# Designing a minibinder against a sigma factor 70 region 4 protein

The target is an RNA polymerase sigma factor 70 region 4 type 2 domain-containing protein.

Target sequence: MSTSFTTPNGFSRKTGPSTTSGKNVAWYLLFLEHLDEFATLAWYLVADHRLVEEAIQRTMVQLDAIPFDVSMPLLAYNQARETLITQAIAGLGLGCKGSEAGAVYLPSTLGELPDLPRLAFMLKLVLRSSEIEVAKFLDVTPSKVRELVQAAIDRLSLRVPFSVLNGCYDA

Starting binder: MSDFVIIRFLEMVINFYKERLEEGEEEEDDEDEEFMRTLMRIVANILERLAETNPEARELYEELARLL

The two are predicted to dock like this:
Amino acid sequence: MSTSFTTPNGFSRKTGPSTTSGKNVAWYLLFLEHLDEFATLAWYLVADHRLVEEAIQRTMVQLDAIPFDVSMPLLAYNQARETLITQAIAGLGLGCKGSEAGAVYLPSTLGELPDLPRLAFMLKLVLRSSEIEVAKFLDVTPSKVRELVQAAIDRLSLRVPFSVLNGCYDA
Amino acid sequence: MSDFVIIRFLEMVINFYKERLEEGEEEEDDEDEEFMRTLMRIVANILERLAETNPEARELYEELARLL
């Protein structure tokens, strides 16, 4: 074992059609490694564990079509994360929020925000996505993202307890 | 995160493994089999820990043991 690092797997890695099955398994391994983080991320978007489960399931299906590059684990992680965000948002069925039938429980101070302002707020400020990324996730313009985030902030400011703000004056 | 989401994901992984077994002899690659064994080992380890307190995890663990 001559060198300290360099070749642990350079030769065994194949760039050709290693196999579709191998790629599918690699995505499951990635997800298991980050499952708590990914489930929490999806929960921030949908606040419903069944919707989280469904989003993860759809994510694994979607990742099946994407090559897993074992030499670039950060790329794979970002692909999985972005796909999960997309699937969680899709699972909300933004068109089915109009009735009680799809009662998505959002038991936080975010529960009464409309979906788009809430999602823009969560993606931008909690999940730290860029304005351009949020625009892509929500299929809106970047200027619309700013409007949605501001709308969410304005409504949350009226509802945030002073204990959360801690140190805000009150007089 | 709740055990519910974790257990449902592990169930999905086990079902994925079962479907691959049903495909039978179409497997070609030793790397794929090694990856699959690694995945199933990780799933089994997690289920074994959860099975101490969760009956659904225990059922999945026992099912997986029969497949392996």

All structures and binding effects described here come from computation, and none has been measured.

## 1. V13I and D29F

The binder's Val13, in its first helix, rests against target Tyr28, while its loop residue Asp29 grazes target Ser18. What happens when both become larger and more hydrophobic?

The mutant ranks about level with the starting design, which remains the running best. Its pose is too uncertain to show what either new side chain touches.

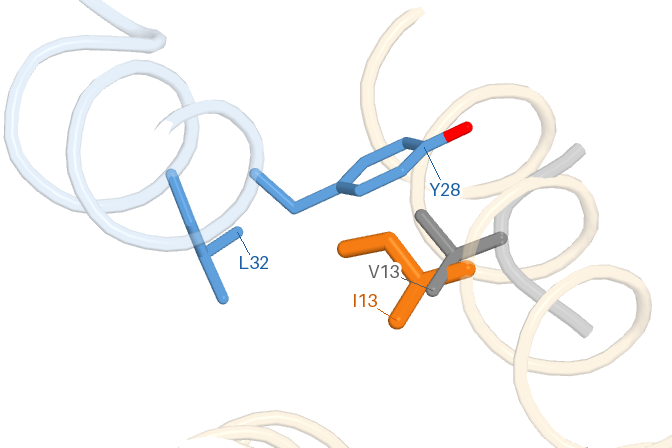
V13I beside target Tyr28 and Leu32, with the old side chain gray, the new one orange and target residues blue. Each close-up shows one of several predicted models, with close polar atoms joined by dashes; the discussion ignores those that don't recur across predictions.

## 2. F35Q

Phe35, in the binder's second helix, lies against target Val25. How does a polar glutamine fare in place of the ring?

The substitution is predicted to be advantageous and joins the running best. Gln35 keeps Val25 and also reaches target Leu29, although binder Asp32 loses its hydrogen bond to the backbone of target Gly22. Glutamine may suit a partly exposed site, laying its methylenes on the target while its amide stays in water.

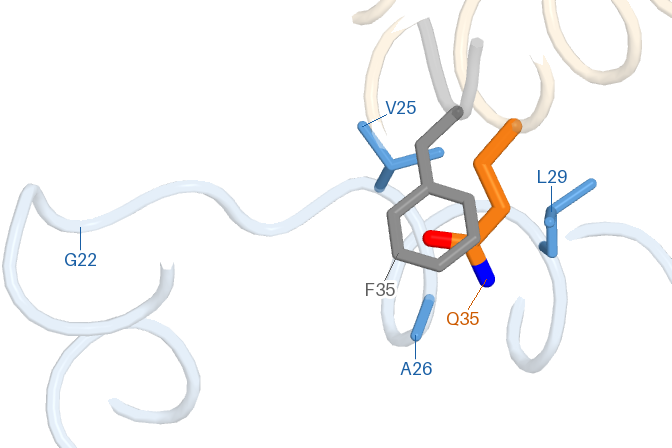
F35Q with target Gly22, Val25, Ala26 and Leu29.

## 3. I6V and F9V

In the binder's first helix, Ile6 touches target Leu35, and Phe9 sits among target Tyr28, Phe31, Leu32, Leu35, Ile56 and Met60. What follows from shrinking both to valine?

The mutant is far less likely to bind, by the model, and is dropped. No reliable pose emerges. Valine is probably too short to fill the hydrophobic pocket around Phe9, though the two substitutions cannot be judged separately here.

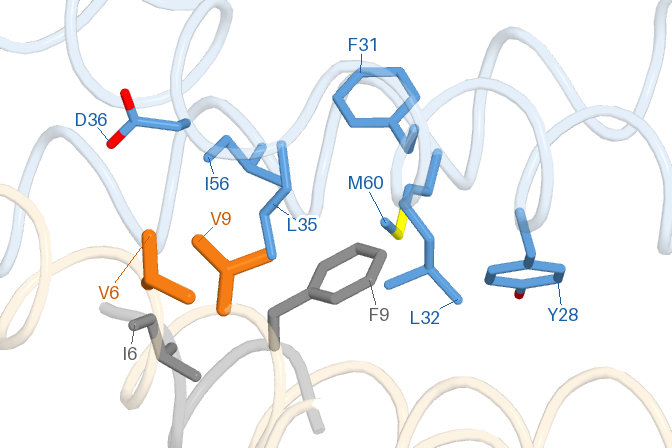
F9V and I6V with target Tyr28, Phe31, Leu32, Leu35, Asp36, Ile56 and Met60.

## 4. F16L and R20Y

Further along that helix, binder Phe16 covers target Asn24, Val25 and Tyr28, and Arg20 brushes target Gly22 and Lys23. What if the first loses its ring and the second gains one?

The calculation strongly disfavors the pair, so the running best stands. The binder's placement is uncertain. Leucine may cover the patch less well than a broad ring does, but the tyrosine could also be responsible.

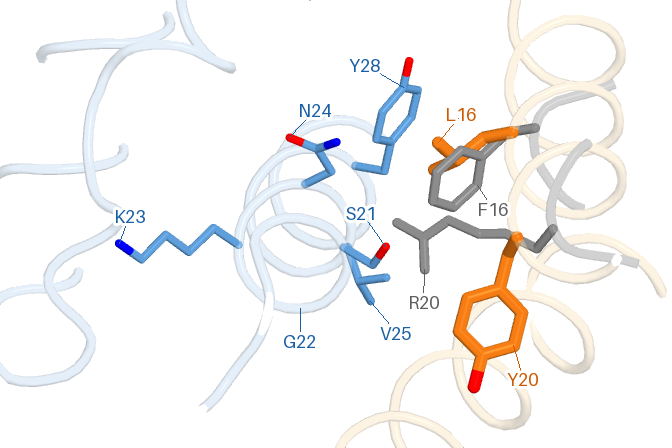
F16L and R20Y with target Gly22, Lys23, Asn24, Val25 and Tyr28.

## 5. E28S

Glu28, in the binder's acidic loop, makes no lasting contact with the target. Does trading its charge for a small hydroxyl matter?

The substitution is predicted to be tolerated, without a gain, and is not kept. Ser28 finds no stable partner either, which suggests that this position contributes little to the interface.

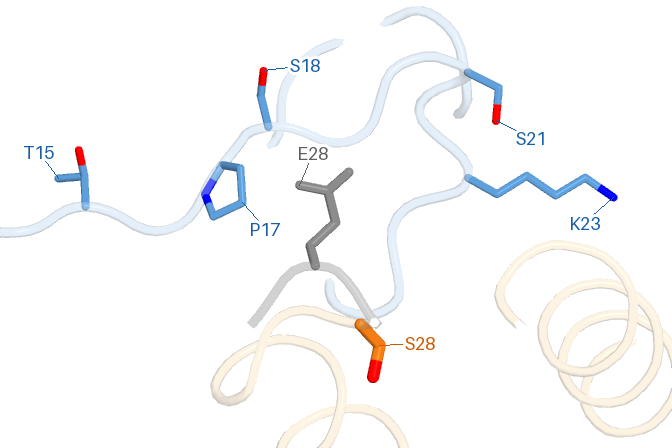
E28S with target Thr15, Pro17, Ser18, Ser21 and Lys23.

## 6. Q35I

Binder Gln35 touches target Val25 and Leu29. How does isoleucine compare beside these hydrophobic neighbors?

It is expected to hurt, and glutamine stays. Ile35 touches only Val25, and binder Phe4 loses its contact with target Arg50. Since phenylalanine also ranks below glutamine, the site may prefer a polar side chain despite its greasy neighbors.

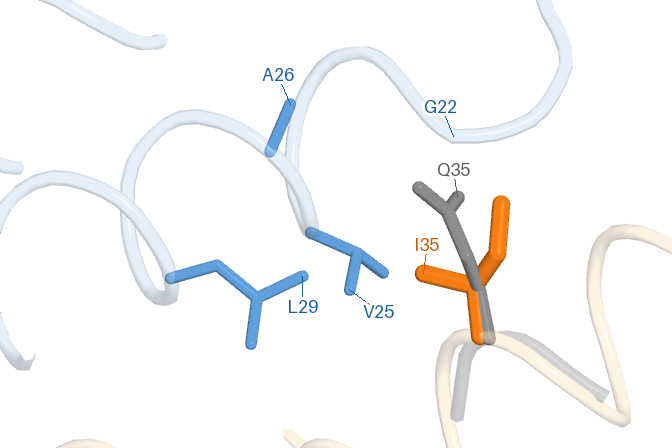
Q35I with target Gly22, Val25, Ala26 and Leu29.

## 7. R8K and I46R

Binder Arg8 lies against target Glu53, and Ile46, in the second helix, only skims target Leu32. What comes of swapping one basic residue for another and adding a new positive charge?

This mutant ranks far higher and becomes the running best. Lys8 keeps the Glu53 contact, Arg46 forms a salt bridge with target Asp36, and binder Val5 picks up a contact with target His49. Replacing a marginal hydrophobic contact with a charge pair is a plausible explanation, but the gain belongs to the two substitutions together.

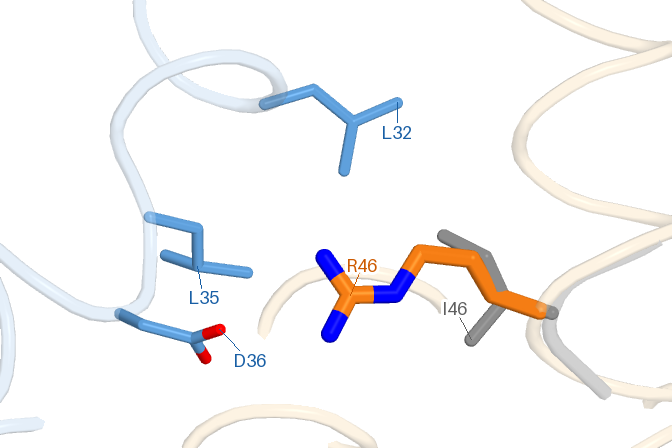
I46R with target Leu32, Leu35 and Asp36.

## 8. V13I and E25K

Binder Val13 still rests on target Tyr28, while loop residue Glu25 has no regular partner on the target. What do an extra methyl group and a charge reversal do?

The mutant is about as likely to bind as the running best, by the model, and is set aside. Ile13 touches target Leu32 as well as Tyr28, and Lys25 remains unengaged. There seems to be room for isoleucine, but the added contact brings no evident benefit.

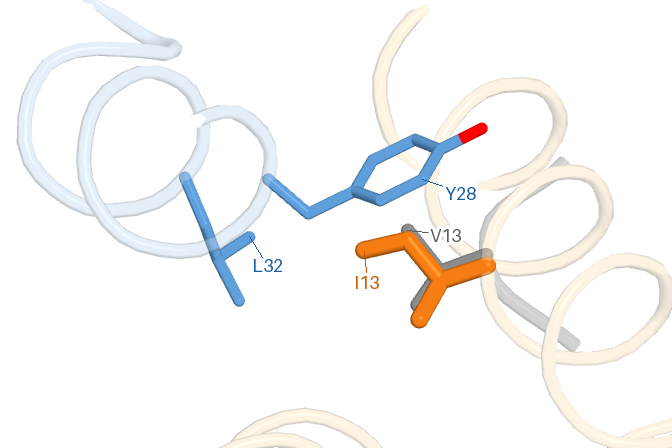
V13I with target Tyr28 and Leu32.

## 9. S2Y and F9M

Binder Ser2 grazes target His49, and Phe9 occupies the hydrophobic pocket. How does the design respond to a ring at the first site and a flexible methionine at the second?

The combination is predicted to be severely damaging and is discarded. The binder shifts, with Tyr2 against target Trp43. Met9 keeps target Phe31, Leu35 and Ile56 and gains Ala39, but loses Tyr28, Leu32 and Met60. Binder Val5 and Ile6 also meet Ala39, Val5 leaves His49, and Arg46 touches Leu35. These new contacts apparently fail to make up for a less completely filled pocket, although either substitution could drive the shift.

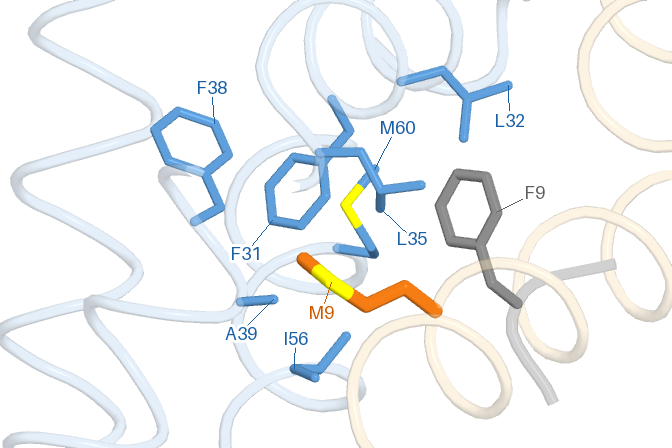
F9M with target Phe31, Leu32, Leu35, Phe38, Ala39, Ile56 and Met60.

## 10. M1I and Q35K

The binder's terminal Met1 touches target Ala39, Trp43 and His49, and its Gln35 spans target Val25 and Leu29. What is the effect of a branched residue at the terminus and a charged one at position 35?

The ranking hardly moves, and neither is kept. Ile1 retains only Trp43, Lys35 retains only Leu29, and binder Leu39 loses target Val25. Those lost contacts appear dispensable, and lysine fits the idea that position 35 suits a polar tip.

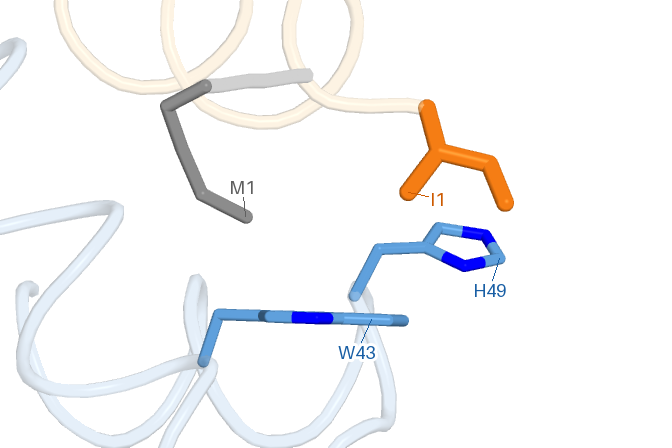
M1I with target Trp43 and His49, the old binder laid onto the new pose.

## 11. D29E and Q35N

Binder Asp29 has no persistent target contact, whereas Gln35 meets target Val25 and Leu29. What happens when the acid gains a methylene and the amide loses one?

The calculation neither favors nor disfavors the pair, leaving the running best unchanged. Glu29 stays free, and Asn35 only brushes Val25 and Leu29. Polarity may therefore matter more than close packing at position 35.

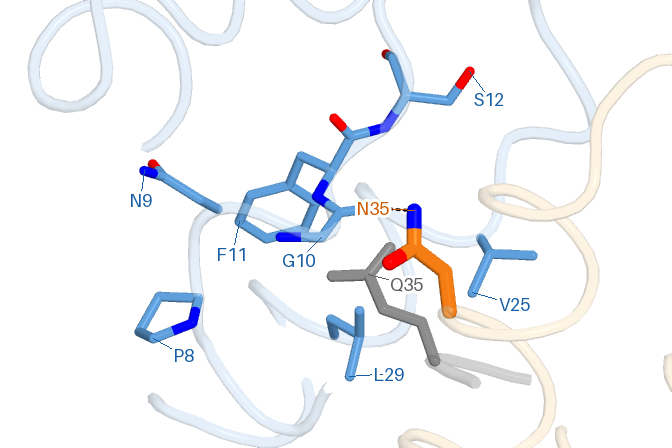
Q35N with target Val25, Leu29 and the stretch from Pro8 to Ser12.

## 12. R41Y and I42K

In the binder's second helix, Arg41 has no settled contact with the target, and Ile42 lies on target Leu32. How do tyrosine and lysine fare in their places?

Together they are expected to help, and both enter the running best. Tyr41 has no settled contact either, while Lys42 reaches target Leu29 as well as Leu32. Lysine's long hydrocarbon chain may cover both leucines while leaving its charge in water, though a contribution from tyrosine cannot be excluded.

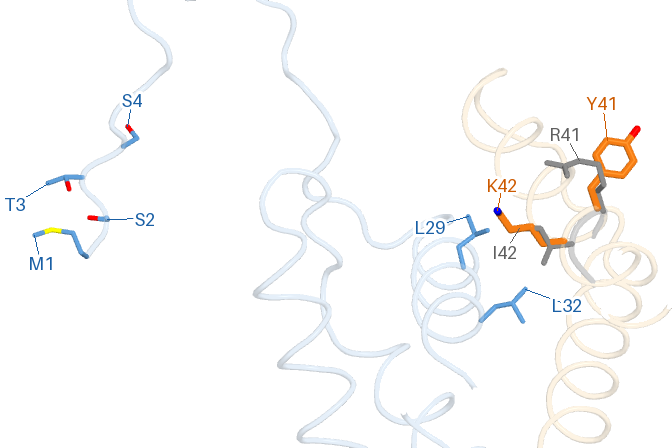
I42K and R41Y with target Leu29, Leu32 and the stretch from Met1 to Ser4.

## 13. I6Y and R46W

Binder Ile6 touches target Leu35, and Arg46 forms the salt bridge to target Asp36. What if both become aromatic?

The exchange is predicted to be tolerated but no better, so it is not adopted. The salt bridge disappears, and Trp46 lies against target Leu32 and Leu35. Tyr6 keeps Leu35 and hydrogen-bonds to Asp36. These interactions may compensate for the lost charge pair, which is evidently not essential in this setting.

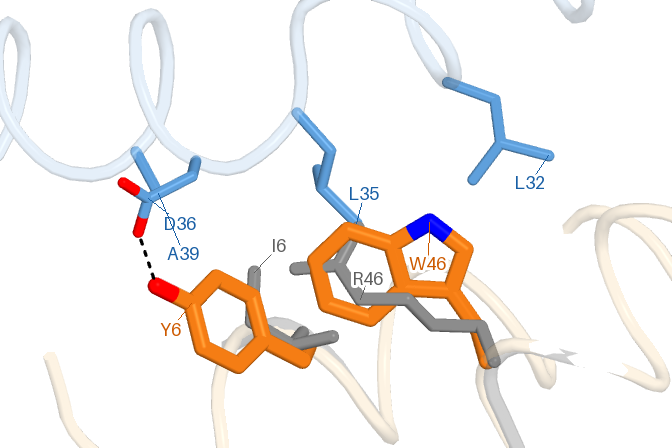
I6Y and R46W with target Leu32, Leu35, Asp36 and Ala39, the old binder laid onto the new pose.

## 14. F9M

Binder Phe9 contacts target Tyr28, Phe31, Leu32, Leu35, Ile56 and Met60. What does methionine do here with no accompanying substitution?

The mutant ranks far lower, and phenylalanine stays. Met9 again gives up Tyr28, Leu32 and Met60 while gaining Ala39. Binder Met12 trades target Tyr28 for Ile56, and binder Leu10 and Leu39 pick up target Leu35 and Leu32, respectively. This substitution alone thus accounts for a large predicted loss. Hydrophobicity seems insufficient: the pocket probably needs a broad, rigid ring, which neither methionine nor valine supplies.

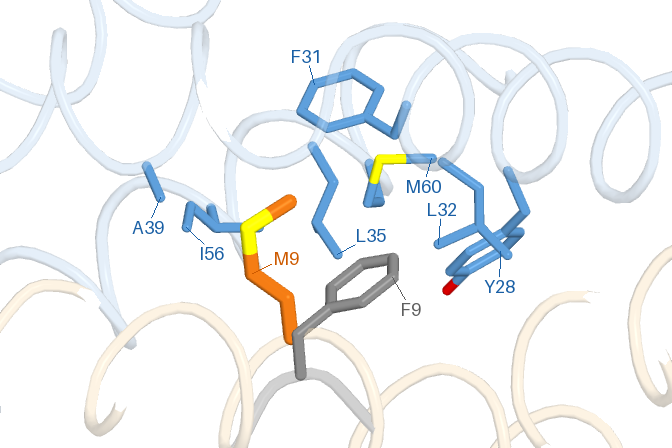
F9M with target Tyr28, Phe31, Leu32, Leu35, Ala39, Ile56 and Met60.

## 15. M36L and K42R

Binder Met36 touches target Val25, and Lys42 lies across target Leu29 and Leu32. Do conservative replacements at both sites make a difference?

By the model, binding is about equally likely, and the running best is retained. Leu36 preserves the Val25 contact, but Arg42 only skims the two leucines. Close packing at position 42 therefore seems not to be required, so contacts alone do not explain the earlier gain from R41Y and I42K.

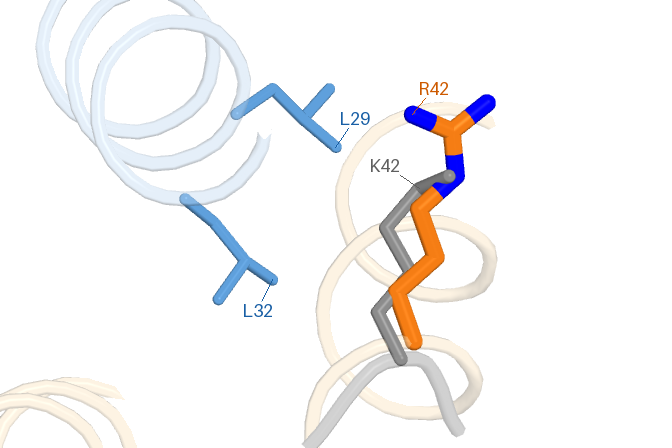
K42R with target Leu29 and Leu32.

## 16. F4Y

Binder Phe4 lies against target His49, Arg50 and Glu53. What does adding a hydroxyl beside these polar residues achieve?

The substitution is predicted to be neutral and is not carried forward. Tyr4 keeps those contacts and adds a hydrogen bond to Glu53. That bond may merely replace ones that both groups would otherwise make with water.

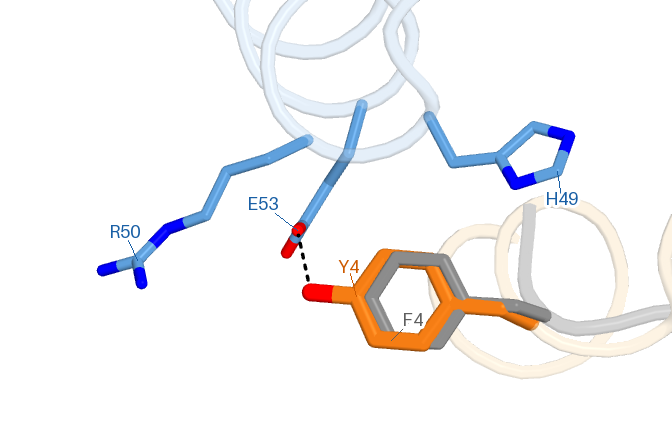
F4Y with target His49, Arg50 and Glu53.

## The best design

The overall best is mutant 12, which carries R8K, F35Q, R41Y, I42K and I46R. It ranks far higher than the starting design, and its interface is predicted with confidence.

Final binder: MSDFVIIKFLEMVINFYKERLEEGEEEEDDEDEEQMRTLMYKVANRLERLAETNPEARELYEELARLL

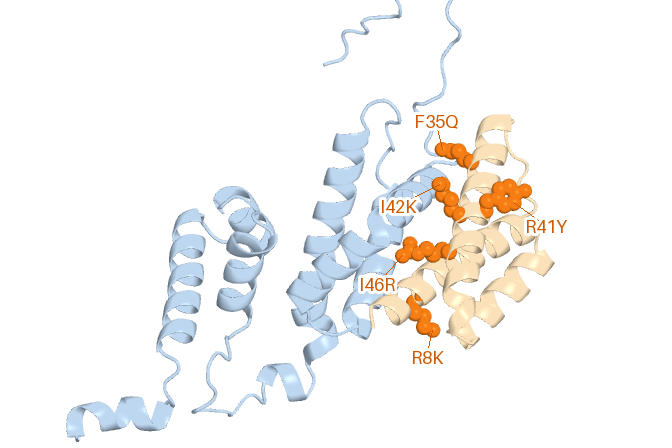
The whole final complex, with the target pale blue, the binder pale orange and side chains that differ from the start as orange spheres.

## What this target wants from a binder

Above all, the predictions favor phenylalanine at binder position 9, in the pocket formed by target Tyr28, Phe31, Leu32, Leu35, Ile56 and Met60. Hydrophobic neighbors on the first helix surround it: Val5, Ile6, Met12, Val13 and Phe16. At position 4, either phenylalanine or tyrosine suits target His49, Arg50 and Glu53.

On the second helix, binder Met36 and Leu39 cover target Val25, while the calculation prefers polar or charged residues around them. Glutamine is favored at position 35, and lysine and asparagine are tolerated in the pairs tried. Lys42 is favored together with Tyr41, and Arg46 together with Lys8, the latter two facing target Asp36 and Glu53, respectively. Tyr6 with Trp46 offers a comparable way to engage the area around Asp36.

The predictions argue against giving up the ring at position 9, placing phenylalanine or isoleucine at 35, and combining F16L with R20Y. Mutants with changes in the binder's acidic loop show no predicted gain, and an extra contact or hydrogen bond does not by itself raise a design's rank.